A valine on a β-strand lay at the centre of the modelled binding site on the target, a non-heme iron oxygenase ferredoxin subunit from a Euryarchaeota archaeon. The binder was a 126-residue nanobody. All structures and outcomes below were computed predictions, untested by experiment.

Target sequence: MVLVKACMTEDVPLNEMREFVLMDRVILIANVDGEFYAMDGTCSHQFANLSLGSRDGFIITCPLHGARFDIRTGKVVQGLGPGERVNDLRAYPVKVIDGCLNIEL

Starting binder sequence: EVQLVESGGGLVQAGDSLRLSCTASGRLSDYYVPAWFRQAPGKEREFVSVIIRLLGRTDYADSVRGRFSISADSAKNTVYLQMNSLKPEDTAVYYCAVAEGGYPIGSPRPRDYDHWGQGTQVTVSS

Residues are numbered sequentially along each chain, without an antibody numbering scheme. In the starting model, binder CDR3 residues G102, Y103 and I105 formed backbone hydrogen bonds with target K5, V21 and E19, respectively. CDR2 lay against target V21 and D24, and Y31 of CDR1 against target M23. Binder R109 and R111 formed salt bridges at a helix carrying target E10 and D11. Each mutant was built on, and compared with, the best design so far.

## Mutant 1

With Y to D at position 31 and Y to P at position 103, the binder was predicted to hold the target far less firmly. No reliable complex emerged. Aspartate is a poor partner for target M23, and proline lacks the amide hydrogen that backbone pairing with target V21 may require. Either change could have been responsible.

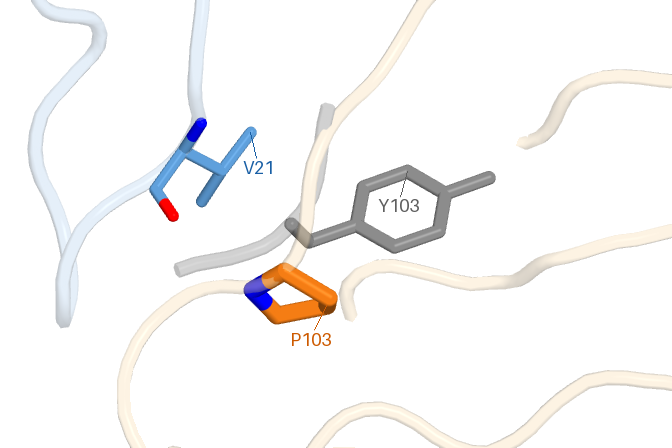
Y to P at position 103, overlaid on the earlier pose near target V21, with the old side chain gray, the new one orange and target residues blue. These views use one predicted model apiece and draw its polar contacts as dashes; some don't hold up in repeat predictions, and the text doesn't count them.

## Mutant 2

Carrying P to R at positions 104 and 108, the binder formed a far stronger predicted interaction. In CDR3, R104 kept the proline's contact with target F20 and also reached target R18, suggesting that its long side chain packed well enough to offset the like charges. Position 108 made no lasting contact before or after. Binder L54 and L55 gained target R25 and V26, while I52 and L55 drew away from V21, and I105 from V26. Both changes were carried forward.

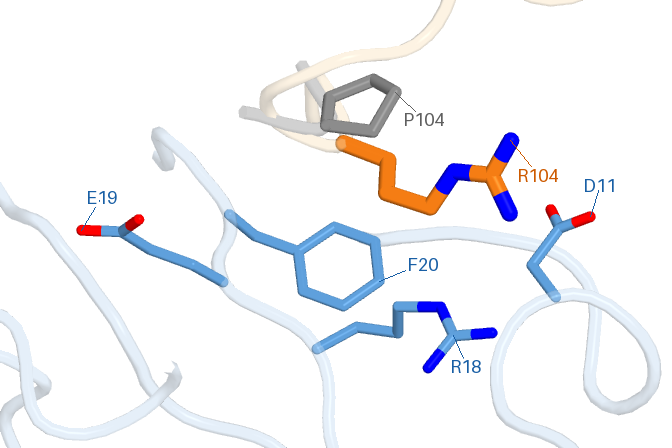
P to R at position 104, with target D11, R18, E19 and F20.

## Mutant 3

The mutant with G to F at position 102 and Y to F at position 103 was expected to bind far less avidly. Its placement on the target was uncertain. The glycine had brought the CDR3 backbone against target K5, where a ring may not have fitted.

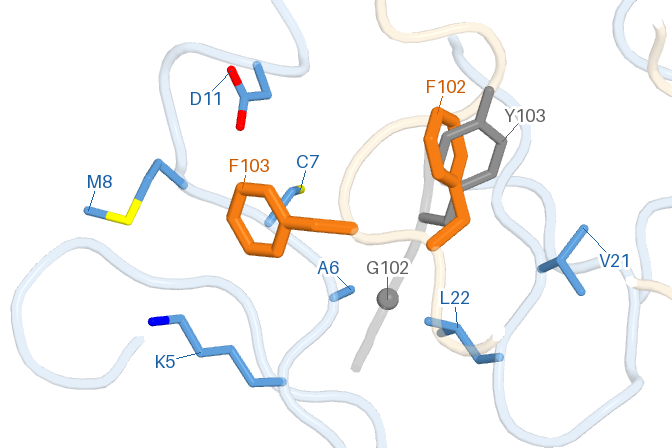
G to F at position 102 and Y to F at position 103, near target K5, A6 and V21.

## Mutant 4

The model estimated that G to W at position 102 and Y to W at position 103 greatly diminished binding. Again the complex was unresolved. Adjacent tryptophans plausibly crowded the backbone pairing with target K5 and V21.

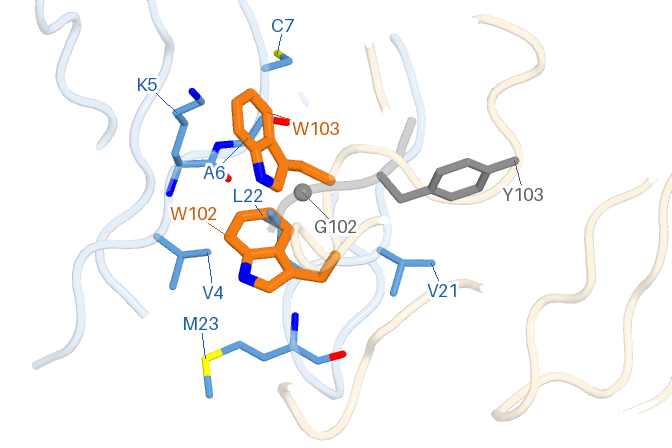
G to W at position 102 and Y to W at position 103, overlaid on the earlier pose near target K5 and V21.

## Mutant 5

Swapping Y to F at position 31 and I to Y at position 105 left a far weaker predicted binder. F31 still touched target M23 and D24. Y105 kept the backbone bond to target E19 but lost the isoleucine's packing against F20 and V21, suggesting that a long ring suited this patch poorly. Binder L54 also lost target R25, and R111 its salt bridge to E10.

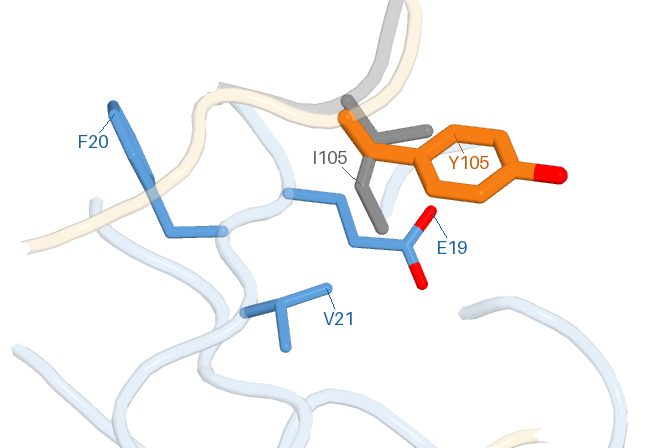
I to Y at position 105, with target E19, F20 and V21.

## Mutant 6

Against the best design so far, L to V at position 54 and Y to R at position 103 sharply lowered predicted affinity. No dependable binding mode was found. Valine may have been too short to reach target D24 and R25, while arginine brought a charge beside hydrophobic V21.

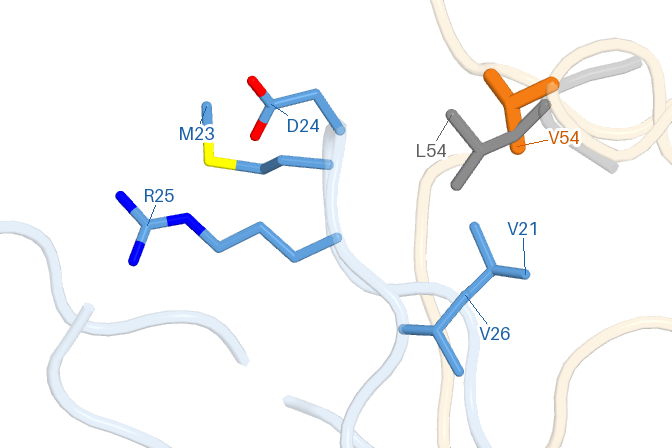
L to V at position 54, overlaid on the earlier pose near target V21, D24 and R25.

## Mutant 7

With Y to F at position 103 and I to V at position 105, the binder was predicted to hold the target more firmly. Both residues kept their backbone bonds, and V105 still lay against target E19 and F20. Both stopped packing against target V21, which binder L54 and L55 now contacted, so the smaller side chains may have made room for CDR2. The result also pointed to position 102 as the likelier problem in mutant 3. Both changes were retained.

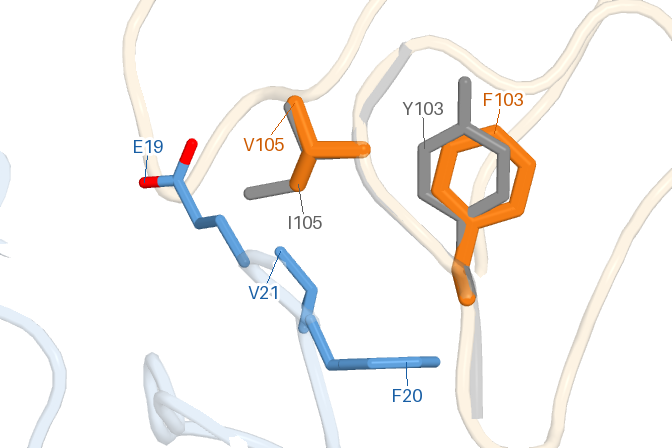
Y to F at position 103 and I to V at position 105, with target E19, F20 and V21.

## Mutant 8

Carrying I to F at position 52 and R to N at position 111, the binder formed a weaker predicted interaction. F52 turned a marginal contact with target V21 into packing, but binder L54 lost V21 and R25. Short, neutral N111 gave up the salt bridges to target E10 and D11, a likely cost. Binder R104 also lost a hydrogen bond it had been making to the D11 backbone.

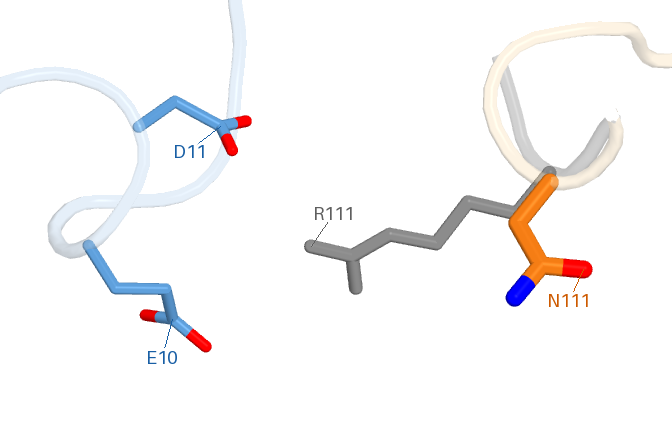
R to N at position 111, with target E10 and D11.

## Mutant 9

The mutant with R to Q at position 57 and F to L at position 103 was expected to bind far less avidly. Glutamine removed a CDR2 salt bridge to target E19, which may explain part of the loss. L103 kept the backbone bond to target V21, but binder I52 replaced L54 against that residue, and R104 lost its bond to target D11.

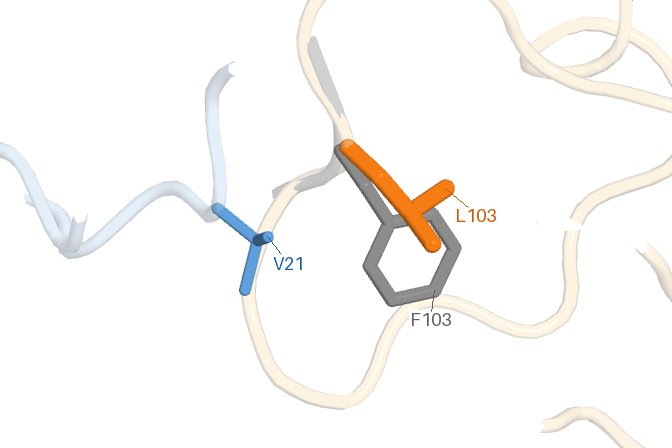
F to L at position 103, with target V21.

## Mutant 10

The model estimated that G to Y at position 101 and V to Y at position 105 greatly diminished binding. It could not place the binder with confidence. G101 had only grazed target K5 and V21, whereas V105 had packed against E19 and F20. As in mutant 5, tyrosine may have been too large at 105.

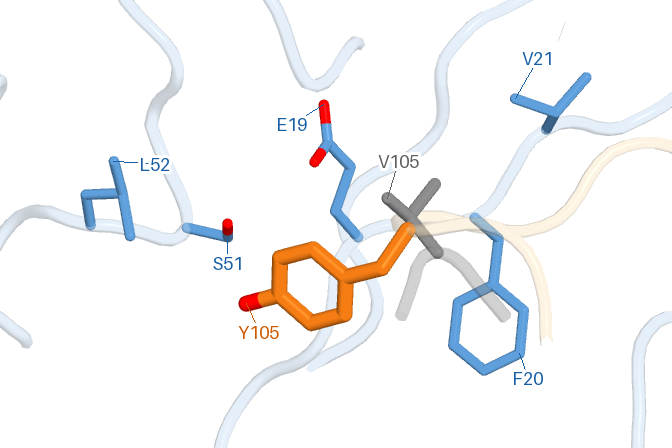
V to Y at position 105, overlaid on the earlier pose near target E19, F20 and V21.

## Mutant 11

Swapping Y to P at position 31 and L to F at position 54 left a far weaker predicted binder. P31 still touched target M23 and D24, and F54 kept V21 and D24, losing only R25. The contacts did not explain so large a drop.

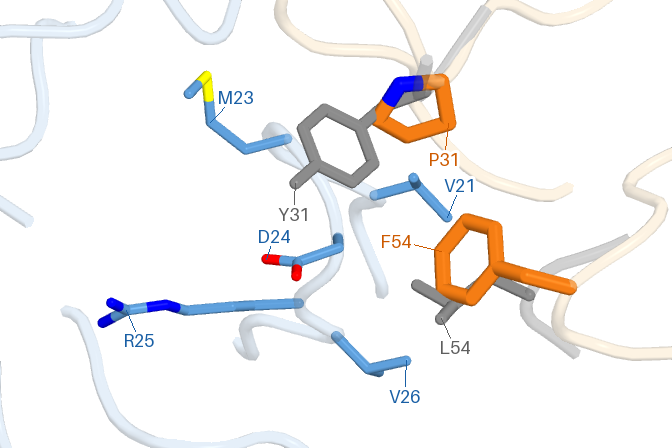
Y to P at position 31 and L to F at position 54, with target V21, M23, D24 and R25.

## Mutant 12

Against the best design so far, Y to E at position 31 and G to W at position 101 sharply lowered predicted affinity. Neither new residue made a lasting contact, and binder G102 lost its bond to target K5. Glutamate may have been repelled by target D24, and tryptophan may have displaced CDR3.

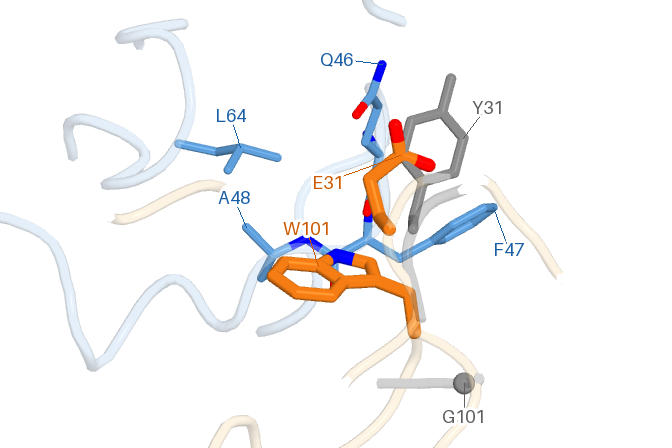
Y to E at position 31 and G to W at position 101, with the old binder overlaid on the new pose near target Q46, F47, A48 and L64.

## Mutant 13

With G to S at position 102 and V to P at position 105, the binder was predicted to hold the target far less firmly. S102 hydrogen-bonded to the target K5 backbone and touched A6, but the glycine's backbone-to-backbone bond was gone. P105 packed against target E19, F20 and V21 yet, lacking an amide hydrogen, lost the bond to E19. Binder L55 and R104 also lost target V26 and R18. A new backbone bond from binder G101 to target M23 apparently did not compensate.

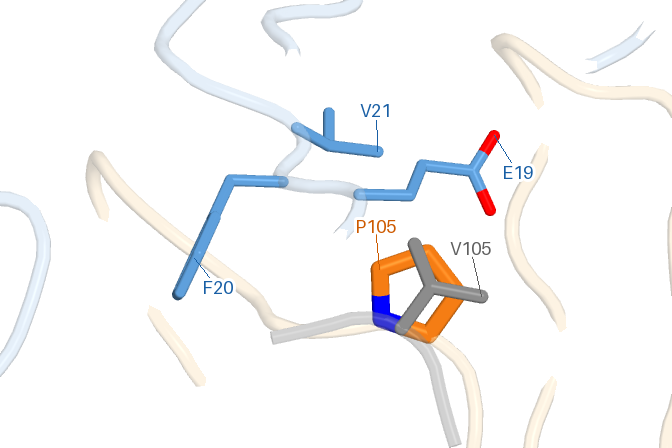
V to P at position 105, with target E19, F20 and V21.

## Mutant 14

Carrying Y to L at position 31 and R to S at position 104, the binder formed a far weaker predicted interaction. The model gave no trustworthy complex. Serine was probably too short to span target D11, R18 and F20, and leucine removed the ring beside M23 and D24.

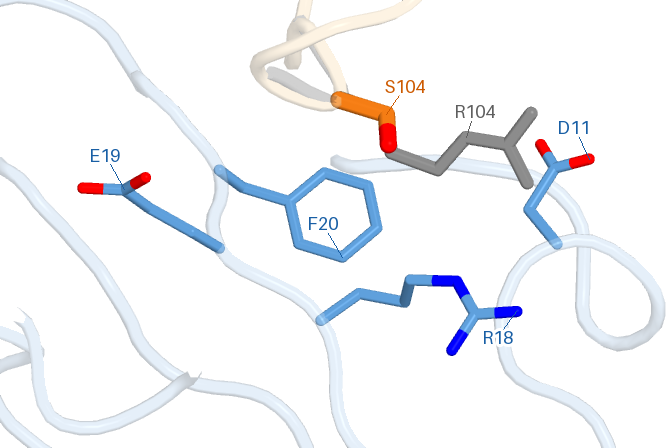
R to S at position 104, with target D11, R18 and F20.

## Mutant 15

The mutant with L to D at position 54 and G to S at position 101 was predicted to bind less avidly. The leucine's packing against target V21, D24 and R25 gave way to faint contact with M23 and D24, consistent with an acid being unwelcome beside another acid. S101, like the glycine, only brushed target K5.

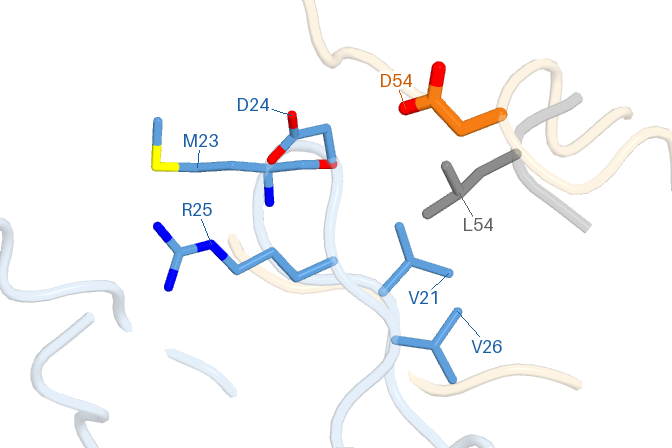
L to D at position 54, with target V21, M23, D24 and R25.

## Mutant 16

The model estimated that G to A at position 102 and R to V at position 104 greatly diminished binding. A102 touched target A6 but lost the backbone bond to K5, suggesting that even a methyl group shifted the loop. V104 kept target F20 but reached neither D11 nor R18.

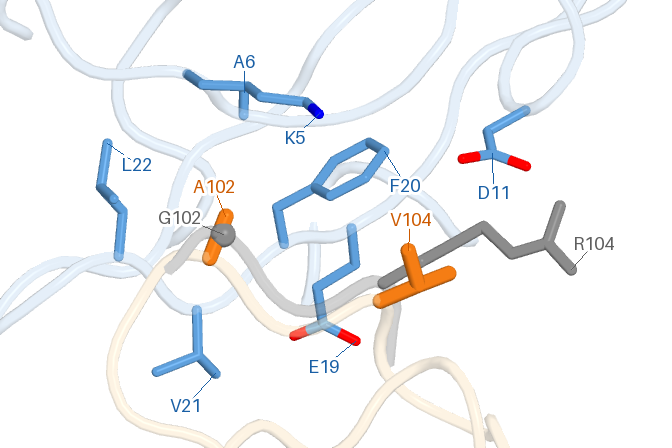
G to A at position 102 and R to V at position 104, with target K5, A6, D11 and F20.

## Mutant 17

Swapping F to Y at position 103 and R to A at position 104 left a far weaker predicted binder. No reliable arrangement was obtained. Tyrosine had paired with target V21 in earlier designs, so losing the arginine's reach to D11, R18 and F20 was the likelier cause.

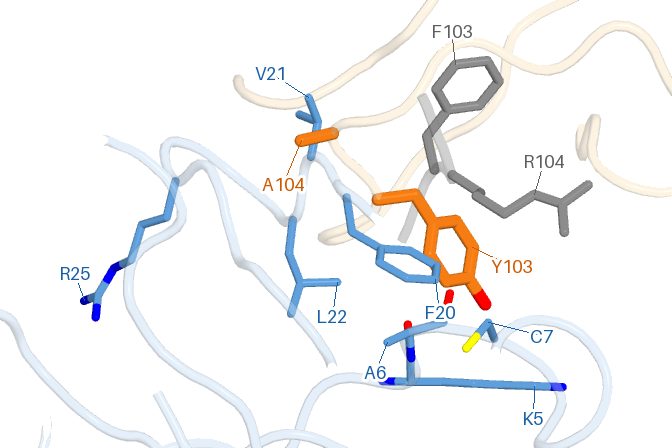
F to Y at position 103 and R to A at position 104, overlaid on the earlier pose near target F20 and V21.

## Mutant 18

Against the best design so far, Y to L at position 31 and G to Q at position 102 sharply lowered predicted affinity. L31 kept target D24 but lost M23. Q102 exchanged the K5 backbone bond for glancing contacts, again suggesting little room for a side chain. Binder L54 lost target R25, although G101 gained a backbone bond to M23.

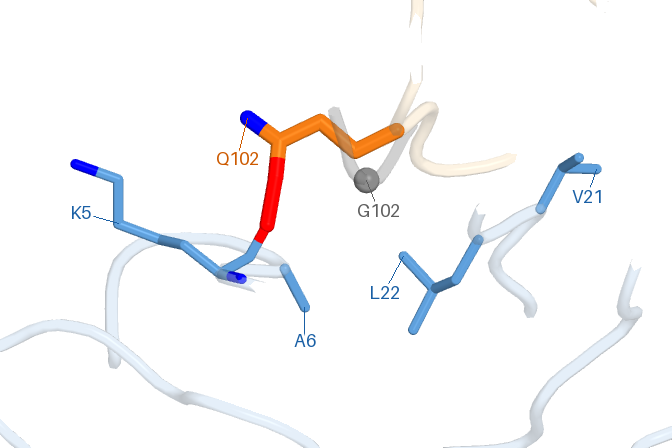
G to Q at position 102, with target K5, A6, V21 and L22.

## Mutant 19

With E to N at position 100 and G to E at position 101, the binder was predicted to hold the target more firmly. Position 100 made no lasting contact in either form. E101 formed a backbone bond with target M23 and packed against it, while binder S29 replaced Y31 against that methionine. Binder R104 now packed against target D11 instead of bonding to its backbone. G102 lost its bond to target K5, so that bond was evidently dispensable, perhaps because M23 supplied another anchor. Both changes were kept.

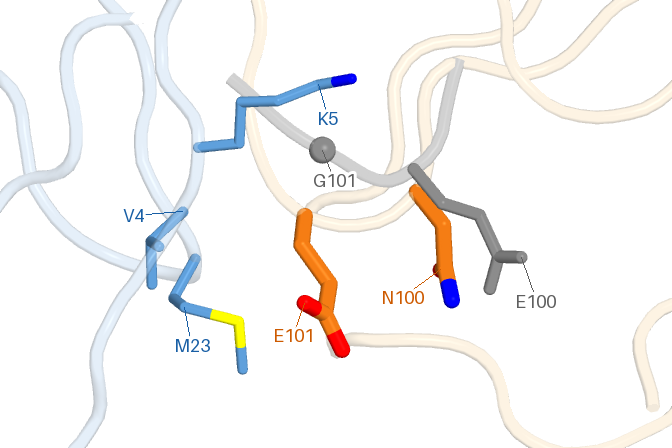
E to N at position 100 and G to E at position 101, with target V4, K5 and M23.

## What the predictions favored

The best design overall was mutant 19, which combined the changes of mutants 2, 7 and 19. It had a confidently modelled interface and was predicted to bind far better than the starting nanobody.

Final binder sequence: EVQLVESGGGLVQAGDSLRLSCTASGRLSDYYVPAWFRQAPGKEREFVSVIIRLLGRTDYADSVRGRFSISADSAKNTVYLQMNSLKPEDTAVYYCAVANEGFRVGSRRPRDYDHWGQGTQVTVSS

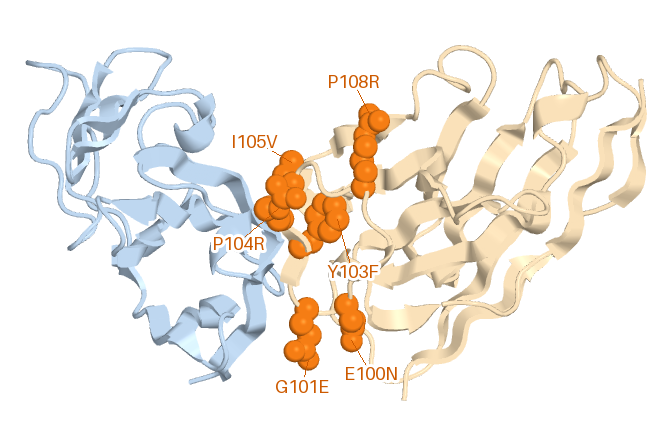
The final complex, with the target pale blue, the binder pale orange and the changed side chains as orange spheres.

Because changes came in pairs, preferences at single positions remained inferences. The predictions favored a CDR3 whose backbone paired with target M23, V21 and E19 through binder positions 101, 103 and 105. The preferred side chains were glutamate at 101, phenylalanine at 103, a long arginine across target D11, R18 and F20 at 104, and a compact valine at 105. Glycine appeared best at 102, even without its bond to target K5.

Around this core, the predictions favored leucines at binder positions 54 and 55 against target V21 and V26, and tyrosine at 31 beside target D24. Arginines at 57, 109 and 111 complemented target E19, D11 and E10. The predictions disfavored any side chain tried at 102, large rings at 101 or 105, proline at 103 or 105, short residues at 104, acids at 31 or 54, and removal of the salt bridges.